A tyrosine on a helix of NusB, a transcription antitermination protein from Gammaproteobacteria, marks the site considered here. The binder is a 117-residue nanobody (VHH) whose starting design meets this tyrosine with both CDR2 and CDR3. All structures and binding outcomes below are computed predictions, and none comes from an assay.

Target sequence: MKPAARRRARECAVQALYSWQLSKNDIADVELQFLSEQDVKDVDIAYFRELLSGVAVNAASLDALMAPFLSRQLEELGQVERAVLRIALFELSKRDDVPYKVAINEAIELAKTFGAEDSHKFVNGVLDKVAPTVRKRK

Starting nanobody: EVQLVESGGGLVQPGGSLTLSCAASGFTLGSYNFAWYRQAPGKKRELVAYILVKGNTFYMKSVKGRFTISRDNAKNSVYLQMNSLRAEDTAVYYCAAEYSLSSGMYWGQGTLVTVSS

In silico complex, binder last:
């Protein structure tokens, strides 16, 4: 499994989760539509599916992890930033094979790719507070 | 107050083209994500396409290759170029905007597109 293919899977997951959050469709339908419509040849598809189902099934608990550390109400969080943070917290809480630094660094890079100019600073600030409560750094 | 006004709808023959515009007012920054939705008679509103602040785009399967979403931040406007129109594209089209780092969708009132002989 290549790190680049996992990075591509995270990028695809942000886009699919953004679509899911906007459309109110079932996550399974969003996944099928995304895989049928997008070029995914360089994507770790099994990991993409795991991110989508893992975030969707655990969305409420992932939100609960970050809510005490947001400078704003959870309802005021932008949808790109919400998708990025949900992915990072899913990896930190459920994927022991994803190193602590990798989960945080990948989240920052997703925020740079998809968010506004200051989104990566916001995401980094939230994860600096939340990640130690979810996983011990080594 | 953020306000979105769609324009460019109308009657067009199958195979024809239309350009929808969505003009935003009440904000000063290009920090909005935009989406187009449509609602055909008797169906629920569905996502058509979105464009993020960084220019990343997504299209639903039925419109990919025929529709192009774009944004002009200097004019606070978003466009939907619709080519090769089909009868099943008939719907009221809505522009929606989300301020980045903030929740809440702002919606326009919609513009009707009718594709008919």
């Amino acid at each position: 499994m290549k790190p680049a293919a996992r990075r591509r899977a995270r990028e695809c997951a942000v886009q699919a989760l953004y679509s899911w959050q906007l459309s109110k469709n079932d996550i399974a339908d969003v996944e099928l539509q995304f895989l049928s419509e997008q070029d995914v040849k360089d994507v770790d598809i099994a990991y993409f599916r795991e991110l989508l189902s893992g975030v969707a099934v655990n969305a409420a608990s992932l939100d609960a992890l970050m809510a005490p550390f947001l400078s704003r109400q959870l309802e005021e969080l932008g949808q790109v930033e919400r998708a990025v943070l949900r992915i990072a917290l899913f990896e930190l809480s459920k994927r022991d094979d994803v190193p602590y630094k990798v989960a945080i660094n990948e989240a920052i890079e997703l925020a740079k790719t998809f968010g506004a100019e200051d989104s990566h600073k916001f995401v980094n600030g939230v994860l600096d507070k939340v990640a130690p409560t979810v996983r011990k750094r080594k | 107050e953020v306000q979105l006004v769609e324009s460019g709808g109308g009657l067009v023959q199958p195979g024809g083209s239309l350009t929808l515009s969505c003009a935003a007012s009440g904000f000063t920054l290009g920090s909005y994500n935009f989406a187009w939705y449509r609602q055909a008679p008797g169906k629920k509103r569905e996502l058509v396409a979105y464009i993020l602040v960084k220019g990343n785009t997504f299209y639903m399967k039925s419109v990919k290759g025929r529709f192009t979403i774009s944004r002009d931040n200097a004019k606070n406007s978003v466009y939907l170029q619709m080519n090769s129109l089909r009868a099943e594209d008939t719907a009221v089209y809505y522009c929606a905007a989300e301020y980045s780092l903030s929740s809440g969708m702002y919606w326009g009132q919609g513009t009707l597109v009718t594709v008919s002989s």

Residues are numbered sequentially along each chain, not by an antibody scheme. Every edit is made in the binder, and each candidate is compared with its parent, the best design up to that point.

## Candidate 1: N56R

Binder Asn56, in CDR2, rests against target Phe114. Owing to N56R, the modelled complex weakens greatly. No reliable binding arrangement emerges, possibly because the long, charged arginine fits poorly beside the aromatic ring. The starting design remains the parent.

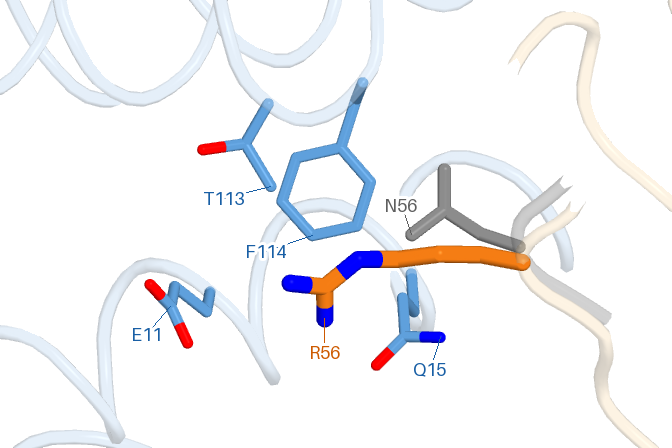
N56R near target Gln15, Thr113 and Phe114, with the old side chain in gray, the new one in orange and target residues in blue. The close-ups each come from a single predicted structure, whose polar contacts are dashed; a bond that most other predictions lack is treated as absent in the text.

## Candidate 2: Y50F and S102Q

In CDR2, Tyr50 lies against target Tyr18 and hydrogen-bonds to the target's Gln15 backbone; in CDR3, Ser102 only grazes the target around Arg72 and Glu76. Once Y50F and S102Q are introduced, the nanobody is predicted to bind about as tightly as before.

Binder Phe50 contacts target Tyr18, Ser19 and Leu22, while binder Gln102 stays peripheral. This suggests that the hydroxyl at position 50 is dispensable, or that new packing offsets its loss. Neither edit is kept.

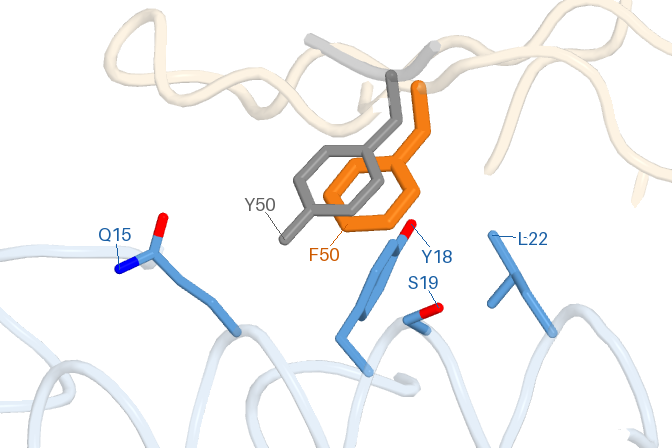
Y50F beside target Gln15, Tyr18, Ser19 and Leu22.

## Candidate 3: S100R

Ser100 of CDR3 hydrogen-bonds to target Glu81. With S100R, predicted binding deteriorates sharply versus the parent, and the nanobody has no well-defined placement. Although arginine can pair with glutamate, its bulk probably exceeds the space available. The edit is dropped.

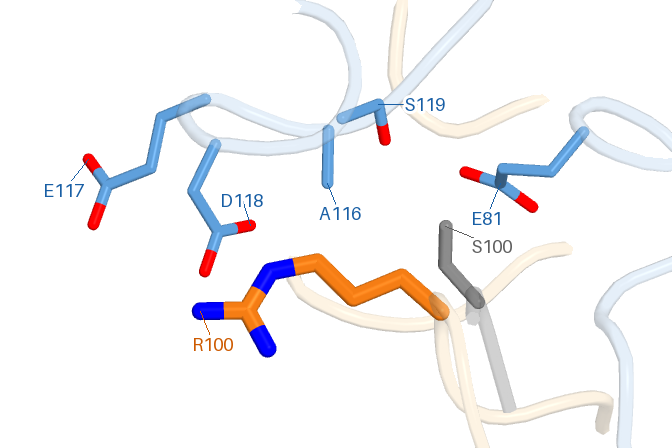
S100R near target Glu81, Ala116, Asp118 and Ser119.

## Candidate 4: N33W and Y50H

Asn33 of CDR1 brushes target Tyr18 and Val80, and binder Tyr50 packs against the same tyrosine. Under N33W and Y50H, the interface is expected to become much weaker. The model gives no dependable contacts. Tryptophan may crowd the site, or histidine may be too polar for it, but the two effects cannot be separated. The parent stands.

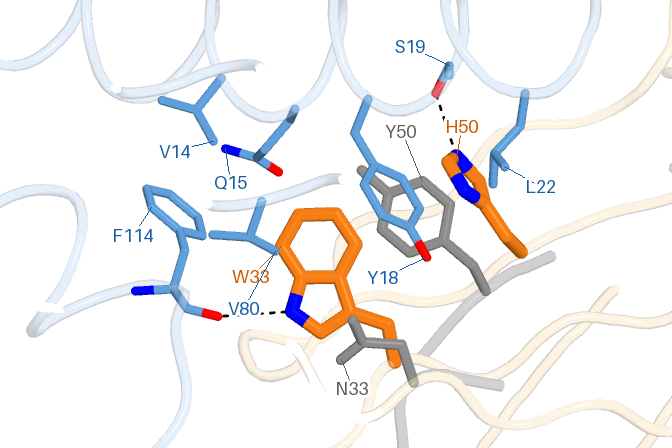
N33W and Y50H around target Gln15, Tyr18, Leu22 and Val80.

## Candidate 5: S100E and L101F

Binder Ser100 bonds to target Glu81. Its neighbour Leu101 lies against target Glu81 and Ser119 and makes a backbone hydrogen bond to target Arg72. With S100E and L101F introduced, computed affinity falls steeply, and no convincing complex forms. Repulsion between glutamates is a plausible cause, though the larger ring at position 101 may contribute. Both edits are discarded.

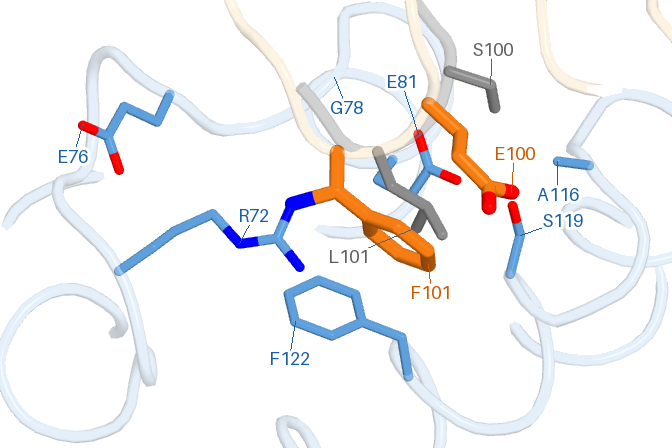
S100E and L101F among target Arg72, Glu81, Ser119 and Phe122.

## Candidate 6: N33A and Y50T

This pair shortens binder Asn33, which lightly contacts target Tyr18, and binder Tyr50, which leans on it. Owing to N33A and Y50T together, the predicted complex weakens severely and its geometry becomes uncertain. Trimming both side chains may leave the target tyrosine poorly enclosed, but neither edit can be blamed alone. The parent is retained.

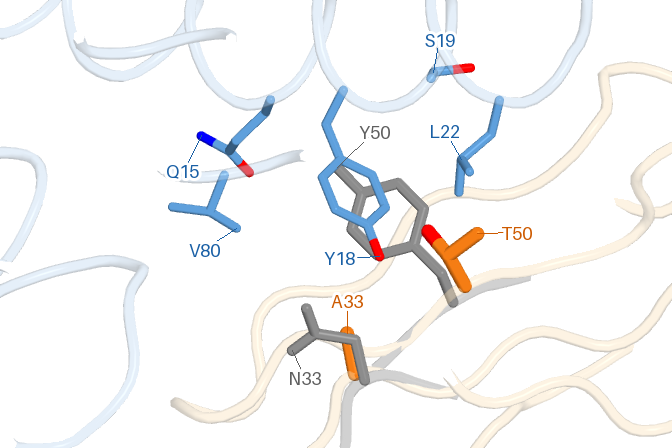
N33A and Y50T near target Gln15, Tyr18, Ser19 and Val80.

## Candidate 7: K54Y and N56L

Lys54 of CDR2 hydrogen-bonds to the target backbone at Lys112 and Gly115, while binder Asn56 touches target Phe114. Once K54Y and N56L are introduced, the nanobody is modelled as a far weaker binder, without a trustworthy orientation. A lysine amine suits the exposed carbonyls where a helix ends, so its removal could matter, as could losing the amide at position 56. Neither edit goes forward.

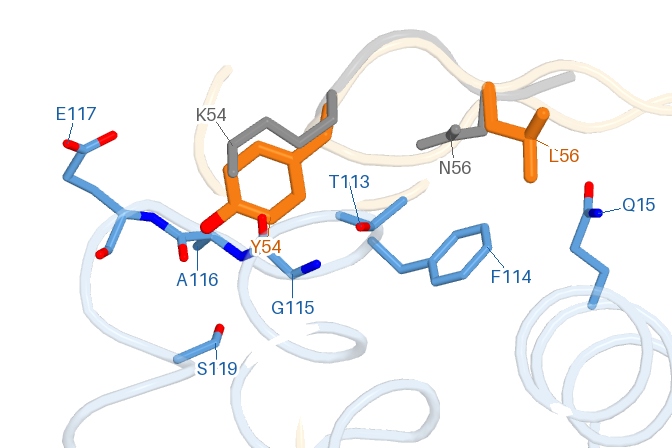
K54Y and N56L, laid onto the parent's pose, near target Gln15, Thr113, Phe114 and Gly115.

## Candidate 8: F58N

Phe58 of CDR2 sits against target Phe34 and Gln38. With F58N, predicted binding improves over the parent.

Binder Asn58 hydrogen-bonds to target Ser19 and Glu37, suggesting that this largely polar patch suits a compact amide better than a ring. Elsewhere, binder Leu47 reaches target Leu22, and binder Ser100 and Leu101 gain contacts with target Ser119 and Asp118, respectively. Binder Lys61 loses its packing against target Glu37. This candidate becomes the parent.

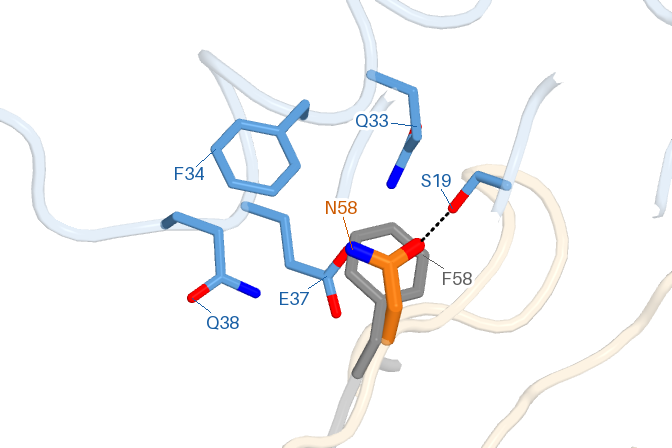
F58N beside target Ser19, Phe34, Glu37 and Gln38.

## Candidate 9: S100E

Binder Ser100 now hydrogen-bonds to both Glu81 and Ser119 of the target. Under S100E alone, the computed interface becomes much weaker, with no settled binding mode. Glutamate is therefore harmful in the model even with binder Leu101 intact, probably because it brings extra length and a like charge next to target Glu81. Serine stays.

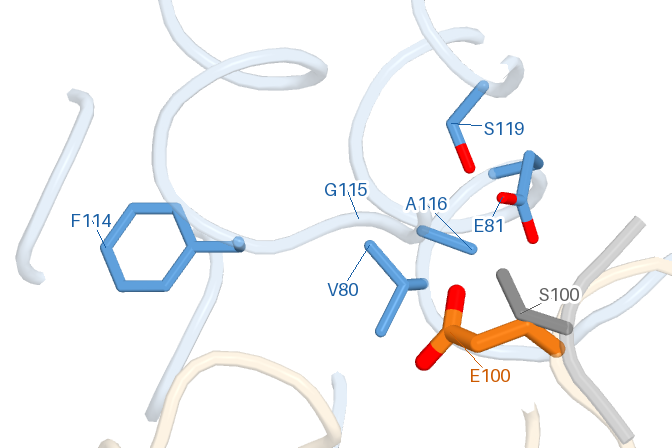
S100E near target Glu81, Gly115, Ala116 and Ser119.

## Candidate 10: N58H

Binder Asn58 bridges target Ser19 and Glu37. With N58H introduced, predicted affinity falls. Histidine rests on target Phe34, as the original phenylalanine does, and makes neither hydrogen bond. Its ring apparently cannot place polar atoms where the amide does, so the parent keeps asparagine.

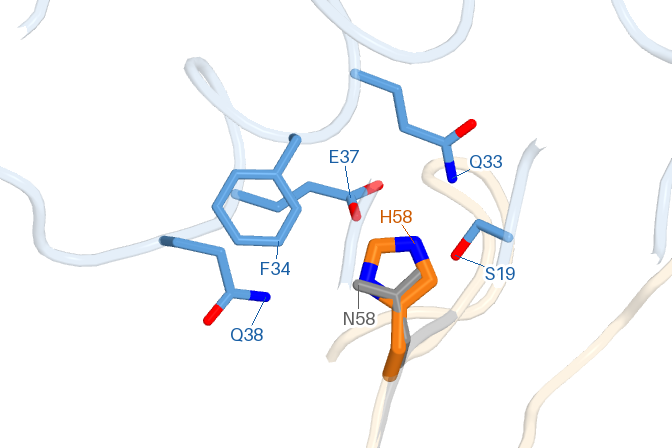
N58H among target Ser19, Gln33, Phe34 and Glu37.

## Candidate 11: S100K

Lysine replaces binder Ser100, the partner of target Glu81 and Ser119. Owing to S100K, the modelled complex weakens markedly.

The lysine touches target Ala116 and retains neither of the serine's hydrogen bonds. Binder Leu101 loses target Asp118, and binder Tyr59 and Lys61 lose target Gln33. Since both positive and negative replacements fare badly, size and hydrogen-bond geometry probably matter more here than charge. The edit is not kept.

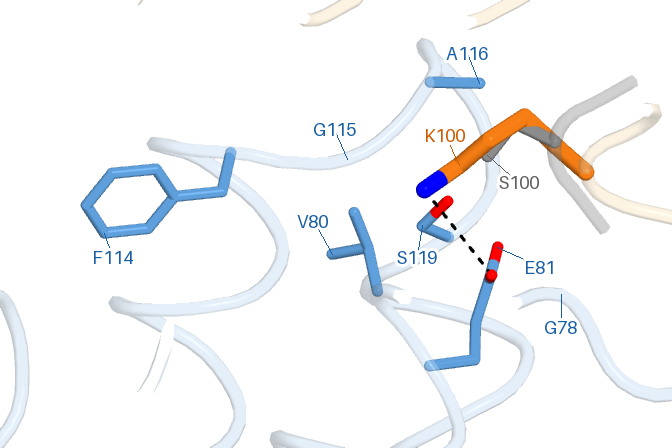
S100K beside target Glu81, Gly115, Ala116 and Ser119.

## Candidate 12: L29I and V53I

Leu29 of CDR1 has no persistent contact with the target, whereas Val53 of CDR2 lies on the target loop at Gly115 and Ala116. Once L29I and V53I are introduced, the nanobody is predicted to become a tighter binder.

Binder Ile53 contacts target Ala116, and Ile29 remains off the interface. Binder Asn56 now packs against target Gln15, binder Met105 meets target Leu22, and the binder's Thr57 backbone bonds to target Gln38. In exchange, binder Leu52 and Lys54 give up some contacts. The loops may settle differently, but the contacts do not reveal which edit is responsible. Both join F58N in the new parent.

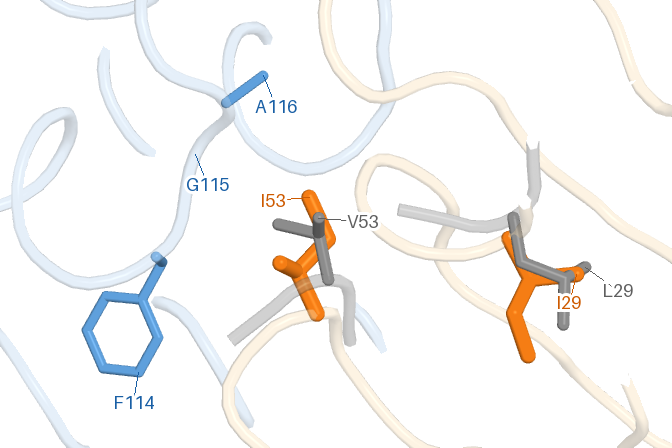
V53I and L29I, shown with target Phe114, Gly115 and Ala116.

## Candidate 13: N58Y and S102H

In this parent, binder Asn58 hydrogen-bonds to target Glu37, and binder Ser102 skims target Arg72, Glu76 and Gly78. With N58Y and S102H, computed binding deteriorates greatly.

Binder Tyr58 bonds to target Ser19 and Gln33, while binder His102 hardly engages. However, binder Thr57 and Tyr59 lose their backbone hydrogen bonds to target Gln38 and Glu37, respectively. The large ring may displace this binder strand, although a contribution from histidine cannot be excluded. The parent is unchanged.

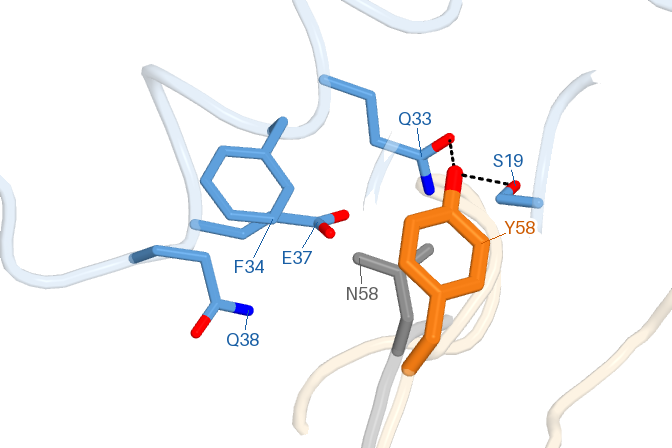
N58Y near target Ser19, Gln33, Glu37 and Gln38.

## Candidate 14: Y50V

Binder Tyr50 covers target Tyr18 and Ser19 and bonds to the target's Gln15 backbone. Under Y50V, the interface is expected to become stronger.

Valine keeps the contact with target Tyr18 but gives up the hydrogen bond. Binder Asn58 regains its bond to target Ser19, while binder Met105 leaves target Leu22. A compact nonpolar group may support the target tyrosine while freeing access to the adjacent serine. The similarly sized threonine of candidate 6 is more polar and comes with N33A in an earlier parent, so it is not a direct comparison. Y50V is carried forward.

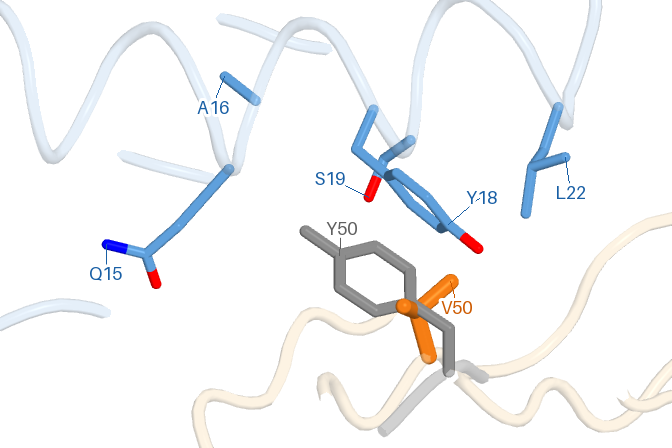
Y50V beside target Gln15, Tyr18, Ser19 and Leu22.

## Candidate 15: N33P

Binder Asn33 now both packs against target Tyr18 and hydrogen-bonds to it. With N33P introduced, predicted affinity drops sharply, and the nanobody cannot be placed with confidence. Proline removes the amide and restricts the backbone, either of which could disrupt this contact. Asparagine is retained.

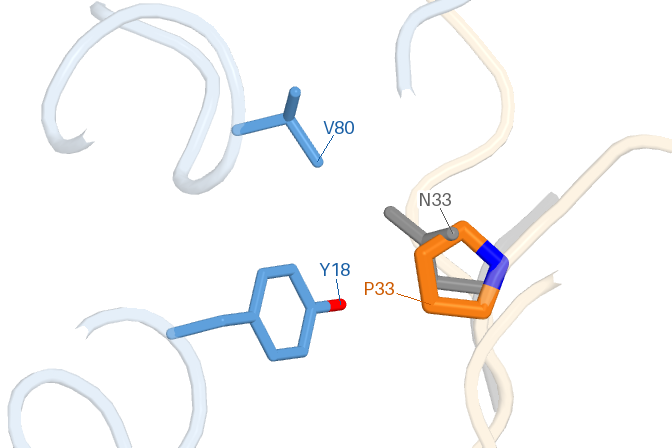
N33P next to target Tyr18 and Val80.

## Candidate 16: Y99N and S100V

Tyr99 of CDR3 makes only glancing contact with target Ala116. Binder Ser100 fits against target Gly115 and Ala116, bonding to the latter's backbone and to target Glu81. Owing to Y99N and S100V, the computed complex weakens greatly.

Binder Asn99 remains marginal. Binder Val100 touches target Ala116 without hydrogen bonding, and binder Leu101 loses target Phe122. The missing hydroxyl is a likely cause, though the tyrosine may also help shape CDR3. Neither edit is adopted.

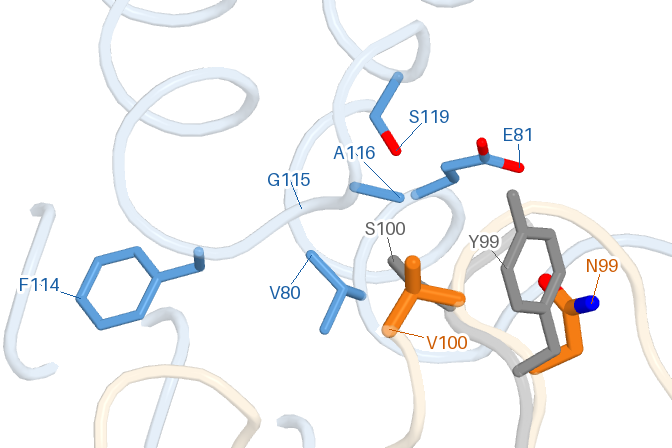
Y99N and S100V near target Glu81, Gly115, Ala116 and Ser119.

## Candidate 17: S100E

Glutamate again replaces binder Ser100, which in the current parent links target Glu81 to the target's Ala116 backbone. Once S100E is introduced, the nanobody is predicted to become a far weaker binder, with no credible docked arrangement. The intervening edits apparently do nothing to accommodate a long acidic side chain here. The parent stands.

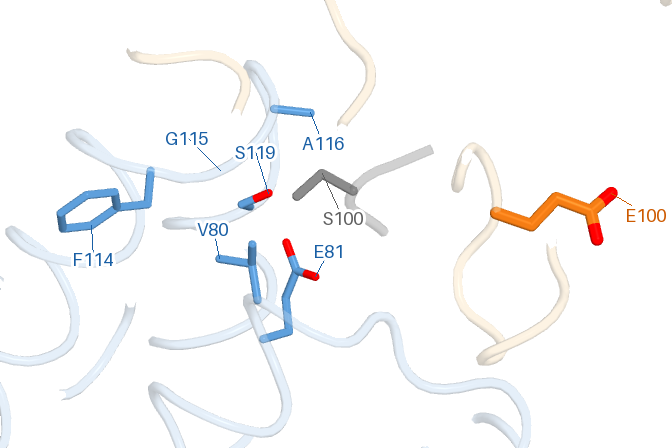
S100E, laid onto the parent's pose, beside target Glu81, Gly115, Ala116 and Ser119.

## The resulting design

The best design overall is candidate 14, which carries L29I, Y50V, V53I and F58N. It is predicted to bind far better than the starting nanobody, and its interface is modelled with confidence.

Final nanobody: EVQLVESGGGLVQPGGSLTLSCAASGFTIGSYNFAWYRQAPGKKRELVAVILIKGNTNYMKSVKGRFTISRDNAKNSVYLQMNSLRAEDTAVYYCAAEYSLSSGMYWGQGTLVTVSS

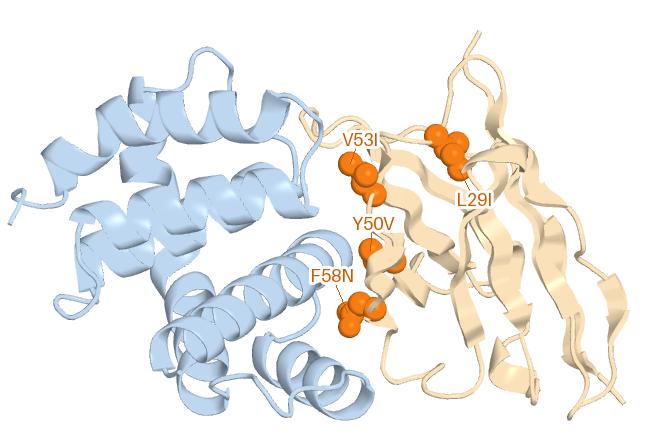
The whole final complex, with the target in pale blue, the binder in pale orange and side chains that differ from the start as orange spheres.

## What the predictions favor

The predictions favor a binder that surrounds target Tyr18 with both polar and nonpolar partners. Binder Asn33 and Glu98 supply hydrogen bonds, and binder Val50 and Leu52 supply packing. Valine is preferred to tyrosine at position 50. Every candidate replacing Asn33 fares much worse, although only proline is tested alone.

In CDR3, the models favor a small hydrogen-bonding serine at position 100, between target Glu81 and the target's Gly115–Ala116 loop. Long charged residues of either sign are best avoided there, and valine is doubtful. Binder Leu101 extends the interface to target Arg72 and Phe122, and binder Ser103, which is never varied, bonds to the target backbone at Glu75 and Glu76.

In CDR2, binder Ile53 offers a nonpolar surface to target Ala116, though its benefit is seen only together with Ile29. Binder Lys54 caps the target's Lys112 backbone, and binder Asn56 suits target Phe114 better than arginine does. At position 58, the predictions favor a compact amide over an aromatic ring, probably because it reaches target Ser19 while letting the neighbouring binder backbone bond to the target's Gln33–Gln38 stretch.